# Side-chain choices for a minibinder against a DinB-like protein

Target, a DinB-like domain-containing protein from Paenibacillus: MKEIAVRIHDRTYEIASLLEPVNETLLARRPGADKWSVNEILGHLCDSALNNLPRFIVTRYAEQPAVFQPYKQNEWVAVQDYRHTPSKEIIVLWGSLNRQVARVIASVTPEQGDLLCKIGEHEPVTLRWLIEDYEEHMEHHLGQILRLKERLEGEI

Starting binder, 80 residues: GEEEFLAEMRALLRQARASGSPGVALELVEQAQAAKARFIRENAEDPELTYQALRWGNATLAMAERVVEEYRAGRTPTLQ

Folding the sequences together gives this model.
Amino acid sequence: MKEIAVRIHDRTYEIASLLEPVNETLLARRPGADKWSVNEILGHLCDSALNNLPRFIVTRYAEQPAVFQPYKQNEWVAVQDYRHTPSKEIIVLWGSLNRQVARVIASVTPEQGDLLCKIGEHEPVTLRWLIEDYEEHMEHHLGQILRLKERLEGEI
Amino acid sequence: GEEEFLAEMRALLRQARASGSPGVALELVEQAQAAKARFIRENAEDPELTYQALRWGNATLAMAERVVEEYRAGRTPTLQ
């Protein structure tokens, strides 16, 4: 899984350089009622790292299938209070978590990629699928962040 | 909605596991692909609300594809 690991690793520096110079008020602004700000979306990606990193580790040594629970993303974002957290702290947290995720992913062998995870009531999946889904979910929300940032900059 | 979509996907996977035949399992994979396409079309106006369901639908589809591969290799699917 080294190619995914390199992409995730490099992306942490790219995103930090794009977001660090942006005004913190803009990054904290919600685009509408019940919509996450850039800070909250990036915070959600921190929560994704916090919940998936253990899955990538435990699956490699647990009895098969390794069993995990899903997490409630809206409740996590609220309790973490990313809405009121300085943007620079969220950017650092996200970058550090994902560089460590990248290290763990990089060492997954082809045989380990076929190990099985069961998350909540969902059908079991392979570790390879879960890692690929982790990157896709991250890129989905990074795209959302960059579109929202551009939109908010254009309104000012 | 999304509960109905995920229930349909799980039912197709169970049928593929029970089929005993790579050809029948492949037909069930094709039905699962069609169910996913229908769900995307019916929910195209709000992709953020459907994103989580699609992730789990994709997981179920991937497991059904693995069932086909296991039958083609002459093995019994490993998960029930």
């Amino acid at each position: 899984m080294k190619e995914i690991a390199v992409r995730i690793h490099d992306r942490t520096y790219e995103i930090a350089s794009l977001l660090e110079p942006v005004n913190e008020t803009l990054l904290a602004r919600r685009p509408g009622a019940d919509k996450w700000s850039v800070n909250e979306i990036l915070g959600h990606l921190c929560d994704s790292a916090l919940n998936n990193l253990p899955r990538f580790i435990v699956t490699r040594y647990a009895e098969q299938p390794a069993v995990f629970q899903p997490y409630k993303q809206n409740e996590w974002v609220a309790v973490q209070d990313y809405r009121h957290t300085p943007s620079k702290e969220i950017i650092v947290l996200w970058g550090s978590l994902n560089r460590q995720v990248a290290r763990v992913i990089a060492s997954v062998t082809p045989e380990q990629g076929d190990l099985l995870c069961k998350i909540g009531e969902h059908e079991p999946v392979t570790l390879r699928w879960l890692i690929e889904d982790y990157e896709e979910h991250m890129e989905h929300h990074l795209g959302q962040i960059l579109r929202l940032k551009e939109r908010l900059e254009g309104e000012i | 909605g999304e509960e109905e979509f995920l229930a349909e996907m799980r039912a197709l996977l169970r049928q593929a596991r029970a089929s005993g035949s790579p050809g029948v399992a492949l037909e069930l994979v094709e039905q699962a692909q069609a169910a996913k396409a229908r769900f995307i079309r019916e929910n195209a106006e709000d992709p953020e609300l459907t994103y989580q369901a699609l992730r789990w639908g994709n997981a179920t589809l991937a497991m059904a594809e693995r069932v086909v591969e296991e039958y083609r290799a002459g093995r019994t699917p490993t998960l029930q």

The site combines a target loop, Glu121 to Val125, with nearby Leu116 and Ile119 and a helical surface bearing Gln73, Trp129, Asp133, Glu136, His137 and His140. Helix 1 of the binder meets the loop, while helix 3 runs across the hydrophobic, acidic and histidine side chains beside it.

All structures and binding effects here are computed, not measured. Each variant is built on and compared with the working design, the best so far, and its mutations carry forward only if it ranks higher.

## 1. R17N/Y51D

Binder Arg17, in helix 1, forms a salt bridge with target Glu123. Tyr51, in helix 3, rests against target His137 and His140 and hydrogen-bonds to the His137 backbone. What happens with asparagine at 17 and aspartate at 51?

Prediction: The pair is predicted to be deleterious. No reliable bound arrangement emerges, possibly because both a charge pair and an aromatic contact are removed.

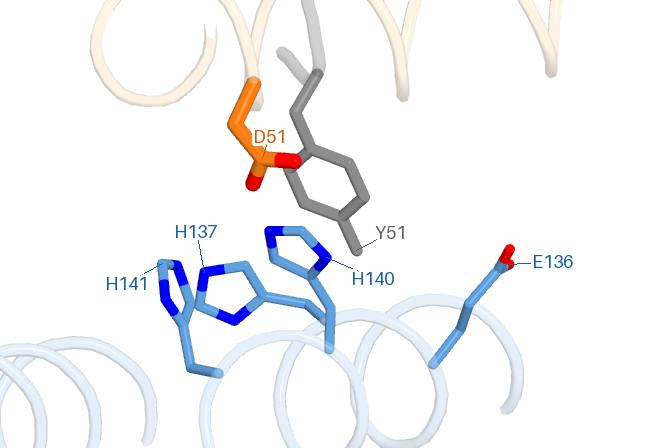
Y51D near target Glu136, His137, His140 and His141, with the old side chain gray, the new one orange and target residues blue. The close-ups each come from a single predicted structure, whose polar contacts are dashed; a bond that most other predictions lack is treated as absent in the text.

## 2. W56Q/A59W

In helix 3, binder Trp56 lies against target Ile119 and His122, hydrogen-bonding to the latter, and binder Ala59 meets target Trp129. How does glutamine at 56 with tryptophan at 59 fare?

Prediction: These mutations are predicted to weaken binding, and the binder's placement becomes uncertain. Glutamine may cover too little surface, or the new tryptophan may crowd Trp129.

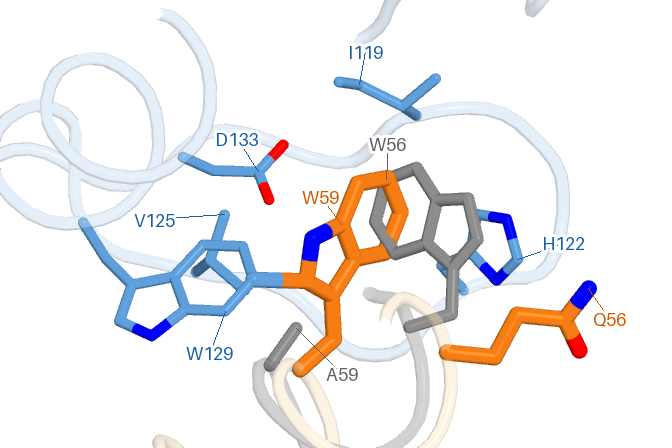
W56Q/A59W with target Ile119, His122, Val125, Trp129 and Asp133.

## 3. W56S/N58F

Serine replaces binder Trp56, the partner of target Ile119 and His122. Phenylalanine replaces nearby binder Asn58, which only grazes target Trp129. What does relocating the aromatic bulk do?

Prediction: Weaker binding is predicted, with no dependable model of the complex. A ring at the margin probably cannot stand in for one within the interface.

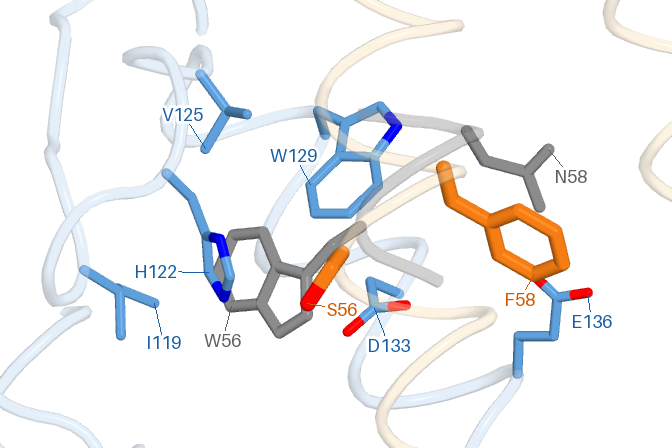
W56S/N58F among target residues including Ile119, His122 and Trp129.

## 4. Y51S/Q52V

Binder Tyr51 contacts target His137 and His140, and its neighbor Gln52 hydrogen-bonds to target Gln73. What follows when they become serine and valine?

Prediction: This variant is predicted to be deleterious, and its contacts cannot be assigned reliably. Serine may be too small to cover the histidines, while valine has no polar side-chain group and suits helices less well.

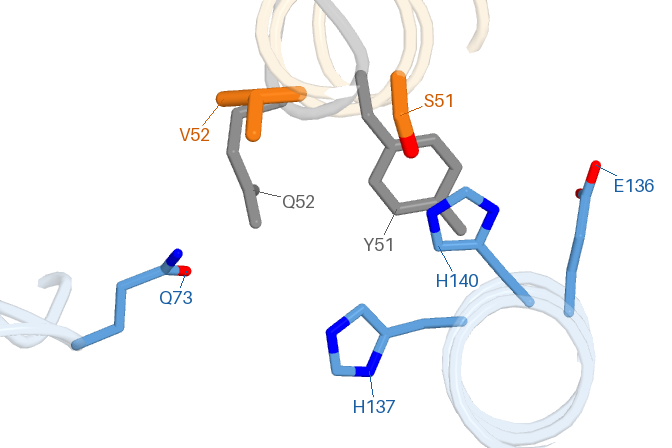
Y51S/Q52V laid onto the working design's pose, with target Gln73, Glu136, His137 and His140.

## 5. R17D/E48N

Binder Arg17 pairs with target Glu123, and Glu48, in helix 3, hydrogen-bonds to target His140. How do aspartate at 17 and asparagine at 48 compare?

Prediction: Together they are predicted to weaken binding, leaving the docking unresolved. Aspartate could repel Glu123, and the shorter asparagine might not reach His140.

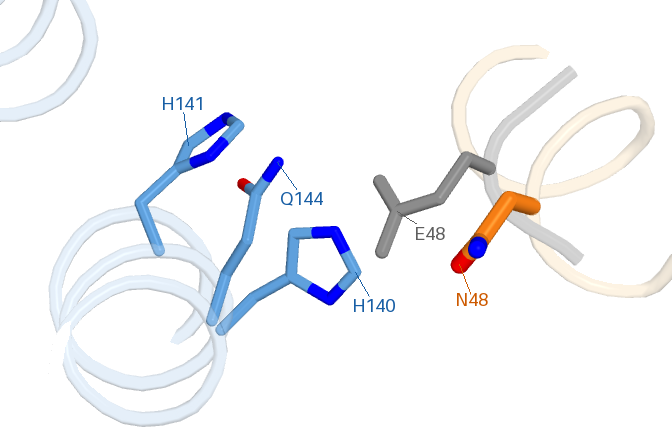
E48N with target His140, His141 and Gln144.

## 6. E48Q/W56Q

Glutamine replaces both binder Glu48, which bonds to target His140, and binder Trp56, which covers target Ile119 and His122. What is the effect of these amides?

Prediction: The effect is predicted to be deleterious, and no convincing complex results. Glutamine keeps the length of Glu48 but not its charge; that loss, the missing tryptophan ring, or both could be responsible.

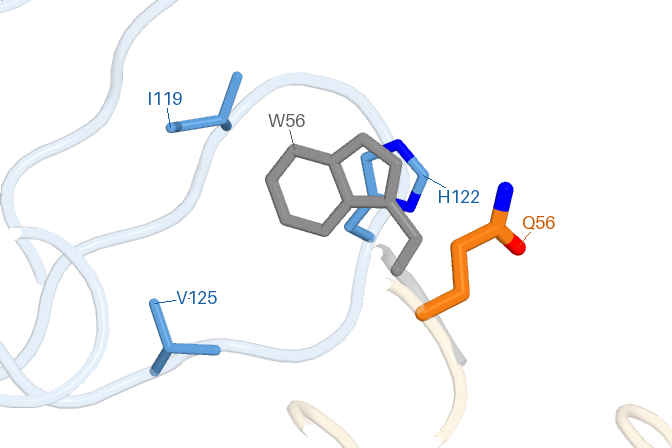
W56Q with target Ile119, His122 and Val125.

## 7. N58M

Binder Asn58 makes only glancing contact with target Trp129. What does a longer, nonpolar methionine do here?

Prediction: N58M is predicted to weaken binding. Methionine often sits well against aromatic rings, but this variant has no trustworthy placement, and the original contact does not explain the loss.

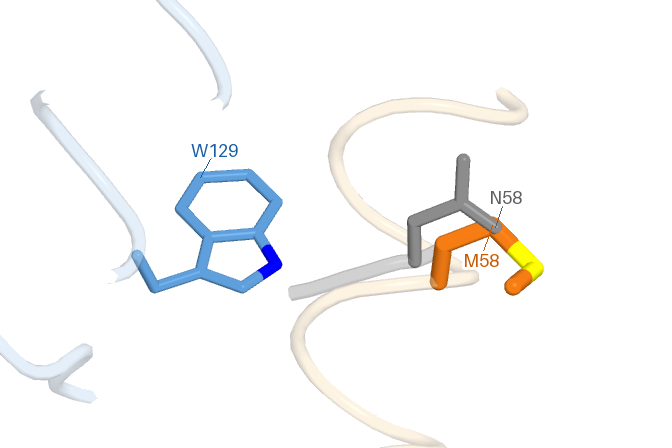
N58M beside target Trp129.

## 8. R14H/Q52E

Binder Arg14, in helix 1, just brushes target Glu123, while binder Gln52 hydrogen-bonds to target Gln73. What comes of histidine at 14 and glutamate at 52?

Prediction: The pair is predicted to be beneficial, and both mutations enter the working design. His14 hydrogen-bonds to Glu123, whereas Glu52 keeps only a faint contact with Gln73. The new bond may outweigh the lost one, although neither mutation is tested alone.

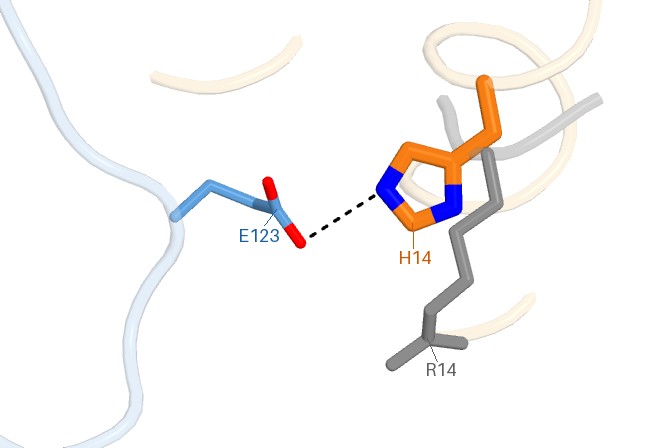
R14H beside target Glu123.

## 9. R55N/W56Q

Binder Arg55, in helix 3, forms a salt bridge with target Asp133 and leans on target His137. Its neighbor Trp56 meets target Ile119 and His122. How do asparagine and glutamine serve in their places?

Prediction: Binding is predicted to weaken greatly, with no settled orientation on the target. Removing a charge pair and a broad ring side by side probably strips the center of the interface.

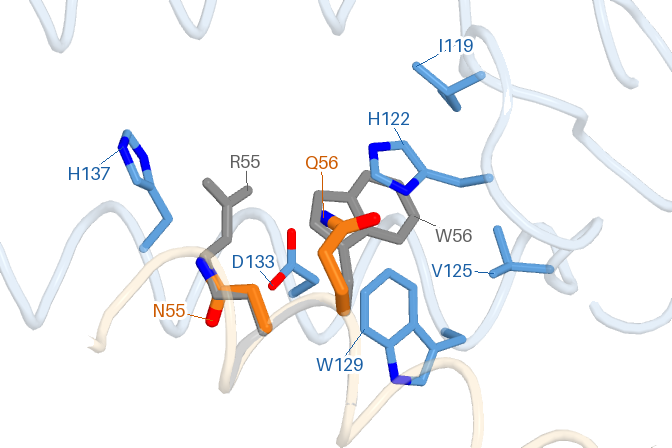
R55N/W56Q laid onto the working design's pose, with target residues including His122, Trp129, Asp133 and His137.

## 10. Y51L

In the working design, binder Tyr51 lies against target His137 and His140. What happens when leucine takes over?

Prediction: This single mutation is predicted to be strongly deleterious. The bound geometry is uncertain, but the result suggests that hydrophobicity is not enough: the histidines may need tyrosine's reach and flat face.

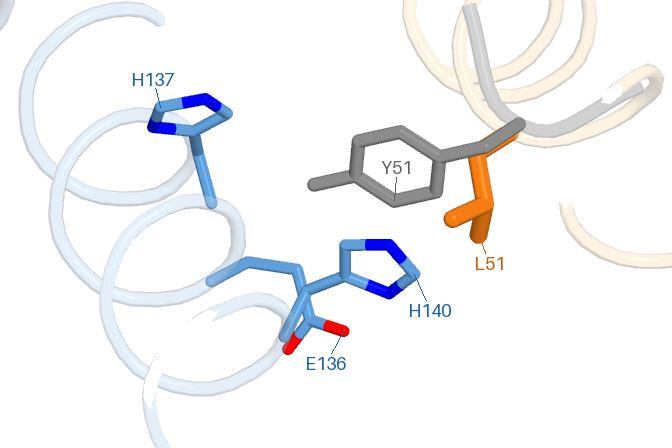
Y51L laid onto the working design's pose, with target Glu136, His137 and His140.

## 11. A62K

Binder Ala62, farther along helix 3, scarcely reaches target Trp129. How does lysine fare here?

Prediction: A62K is predicted to strengthen binding and joins the working design. Lys62 makes no persistent target contact, so contacts do not explain the gain. Longer-range attraction to this acidic site is one possibility.

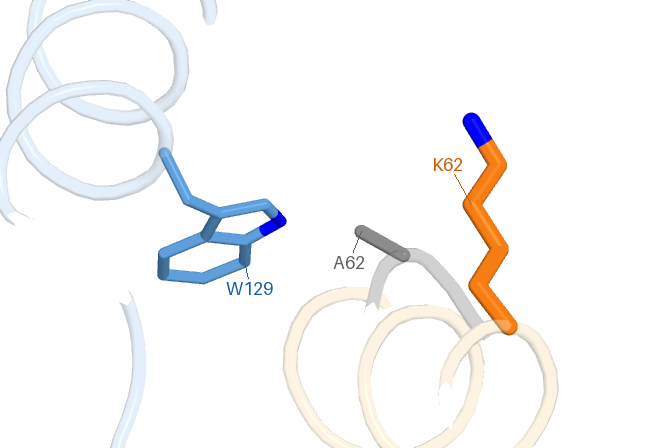
A62K beside target Trp129.

## 12. W56L

Binder Trp56 now nestles among target Ile119, His122, Val125 and Trp129, still hydrogen-bonding to His122. What does leucine do in this setting?

Prediction: A large loss of binding is predicted, and the binder cannot be placed with confidence. With nothing else changed, the likely reason is that leucine is too small to span this patch.

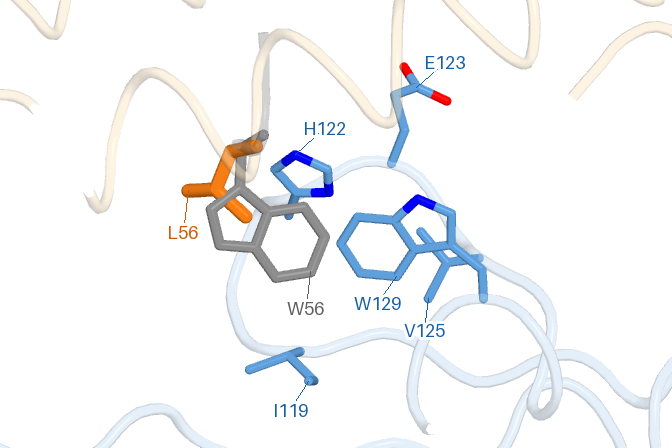
W56L with target Ile119, His122, Glu123, Val125 and Trp129.

## 13. R55L

Binder Arg55 pairs with target Asp133 and lies along target His137. What is the result of substituting leucine?

Prediction: R55L is predicted to be highly deleterious, yielding no credible bound structure. Leucine suits a helix, so the loss more probably reflects arginine's charge and reach.

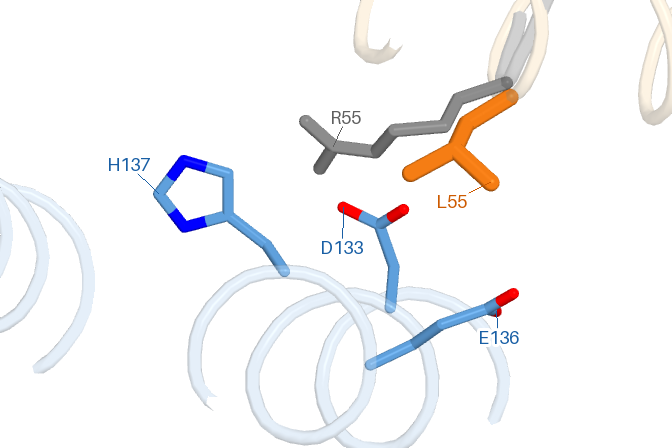
R55L with target Asp133, Glu136 and His137.

## 14. R10H

Binder Arg10, in helix 1, rests against target Glu123. How does histidine compare?

Prediction: The mutation is predicted to weaken binding, even though His10 keeps that contact and adds a hydrogen bond to Glu123. A long, positive side chain may suit this acidic loop better than a short, mostly neutral one.

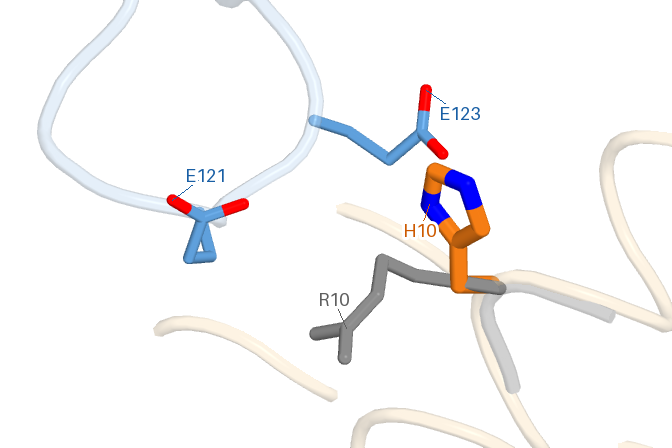
R10H with target Glu121 and Glu123.

## 15. R10F/L79F

Binder Arg10 contacts target Glu123, and Leu79, in the binder's terminal loop, now only skims target Leu116. What if both become phenylalanine?

Prediction: The combination is predicted to weaken binding sharply, and its interface is undefined. A nonpolar ring may be a poor partner for the acidic loop, though Phe79 could also contribute.

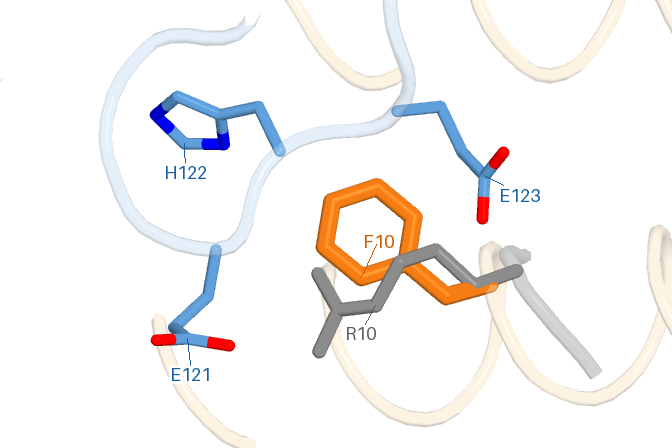
R10F with target Glu121, His122 and Glu123.

## 16. K36I/W56F

Binder Lys36, in helix 2, has no lasting target contact, while binder Trp56 spans target Ile119, His122, Val125 and Trp129. What do isoleucine at 36 and phenylalanine at 56 bring?

Prediction: They are predicted to be strongly deleterious, with no reliable docking. The smaller ring may underfill the patch, but an effect of Ile36 on the binder's fold cannot be excluded.

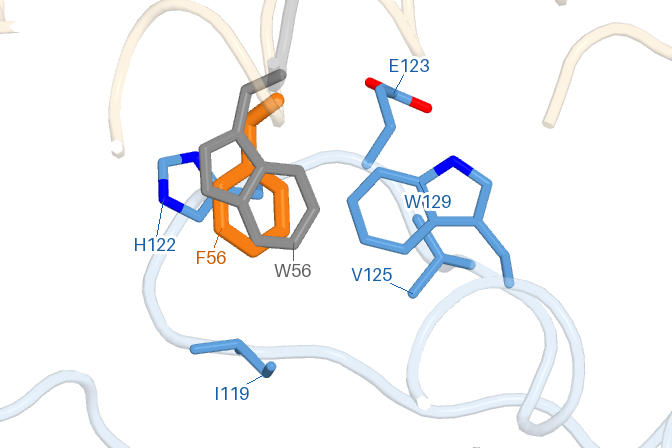
W56F with target Ile119, His122, Glu123, Val125 and Trp129.

## 17. H14R/E48D

Binder His14 presses against target Glu123 and hydrogen-bonds to it; binder Glu48 bonds to target His140. What follows from restoring arginine at 14 and shortening 48 to aspartate?

Prediction: This pair is predicted to be deleterious. Arg14 holds no stable contact, and Asp48 only grazes target His140 and Gln144. Elsewhere, binder Glu52 gains a hydrogen bond to target His137, and binder Arg55 shifts its packing from His137 to target Asp133. These adjustments apparently fail to repay the lost bonds.

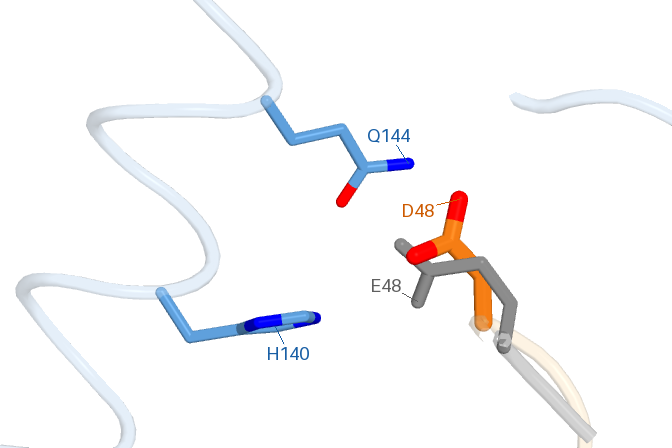
E48D with target His140 and Gln144.

## 18. L6F/T50I

Binder Leu6, in helix 1, lightly touches target His122, while Thr50, in helix 3, has no consistent target contact. How do phenylalanine at 6 and isoleucine at 50 perform?

Prediction: They are predicted to strengthen binding greatly, and both pass into the working design. Phe6 settles against His122, while Ile50 still lacks a steady partner. Binder Arg10 gains a hydrogen bond to the backbone of target Glu121, and binder Trp56 loses its hydrogen bond to His122. Ring packing by Phe6 is a plausible cause, though Ile50 might help by stabilizing the binder.

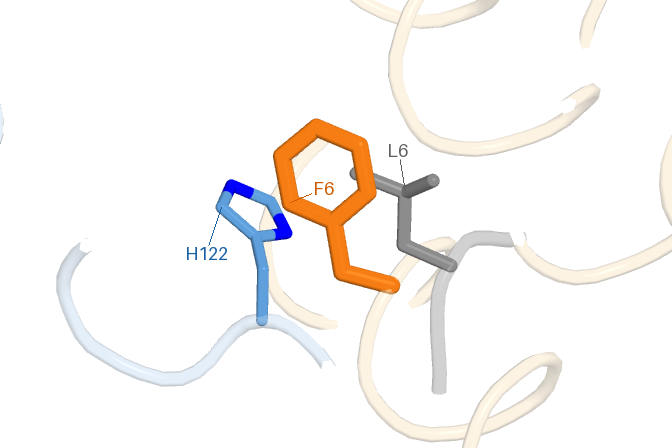
L6F beside target His122.

## 19. E52A/W56F

Binder Glu52 has only marginal contact with target Gln73, His137 and His141. Binder Trp56 covers target Ile119, His122, Val125 and Trp129, now without a hydrogen bond. What happens with alanine at 52 and phenylalanine at 56?

Prediction: Much weaker binding is predicted, and the complex is poorly defined. With no tryptophan hydrogen bond to the target left to lose, ring size seems a likely factor, although Ala52 may share responsibility.

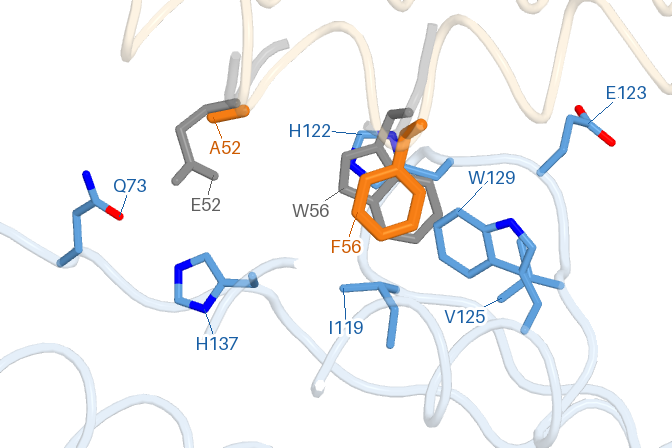
E52A/W56F with target residues including Gln73, Ile119, His122, Trp129 and His137.

## What the target wants from a binder

The best design overall is variant 18, carrying L6F/R14H/T50I/Q52E/A62K. It ranks far above the start, and its interface is predicted with confidence.

Final sequence: GEEEFFAEMRALLHQARASGSPGVALELVEQAQAAKARFIRENAEDPELIYEALRWGNATLKMAERVVEEYRAGRTPTLQ

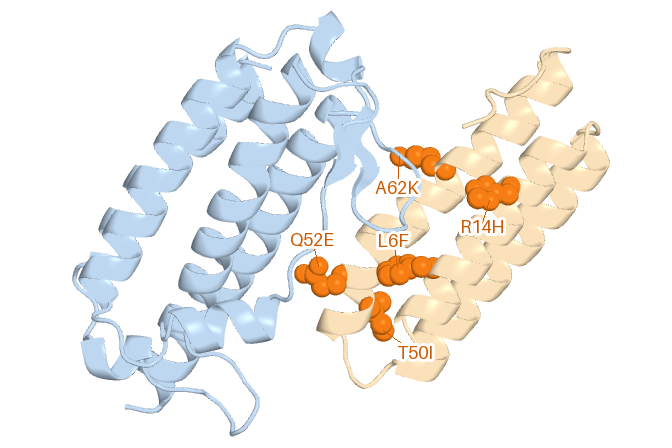
The final complex, with the target pale blue, the binder pale orange and side chains that differ from the start as orange spheres.

The predictions favor an interface centered on binder helix 3. It uses tryptophan at 56 across target Ile119, His122, Val125 and Trp129, and arginine at 55 to pair with target Asp133. Tyrosine at 51 lies against target His137 and His140 and, in the final model, hydrogen-bonds to Glu136. Leucine at any of these positions is predicted to be very costly. Binder Glu48 reaching target His140 and a small Ala59 against target Trp129 also appear useful, though neither is varied alone.

Along binder helix 1, the models favor positive or hydrogen-bonding side chains facing the acidic loop: Arg10 at target Glu121, and His14 and Arg17 at target Glu123. Binder Leu13 and, from helix 3, Met63 also flank Glu123, while an aromatic Phe6 meets target His122. The evidence for Phe6, His14 and Arg17 comes from paired mutations, whereas Lys62 is predicted to help by itself, without a steady contact.

The predictions argue against shrinking the central aromatics, giving up the arginines at 10, 17 and 55, or putting a large nonpolar residue at 58. An added hydrogen bond is no guarantee of improvement; shape and charge appear to matter at least as much.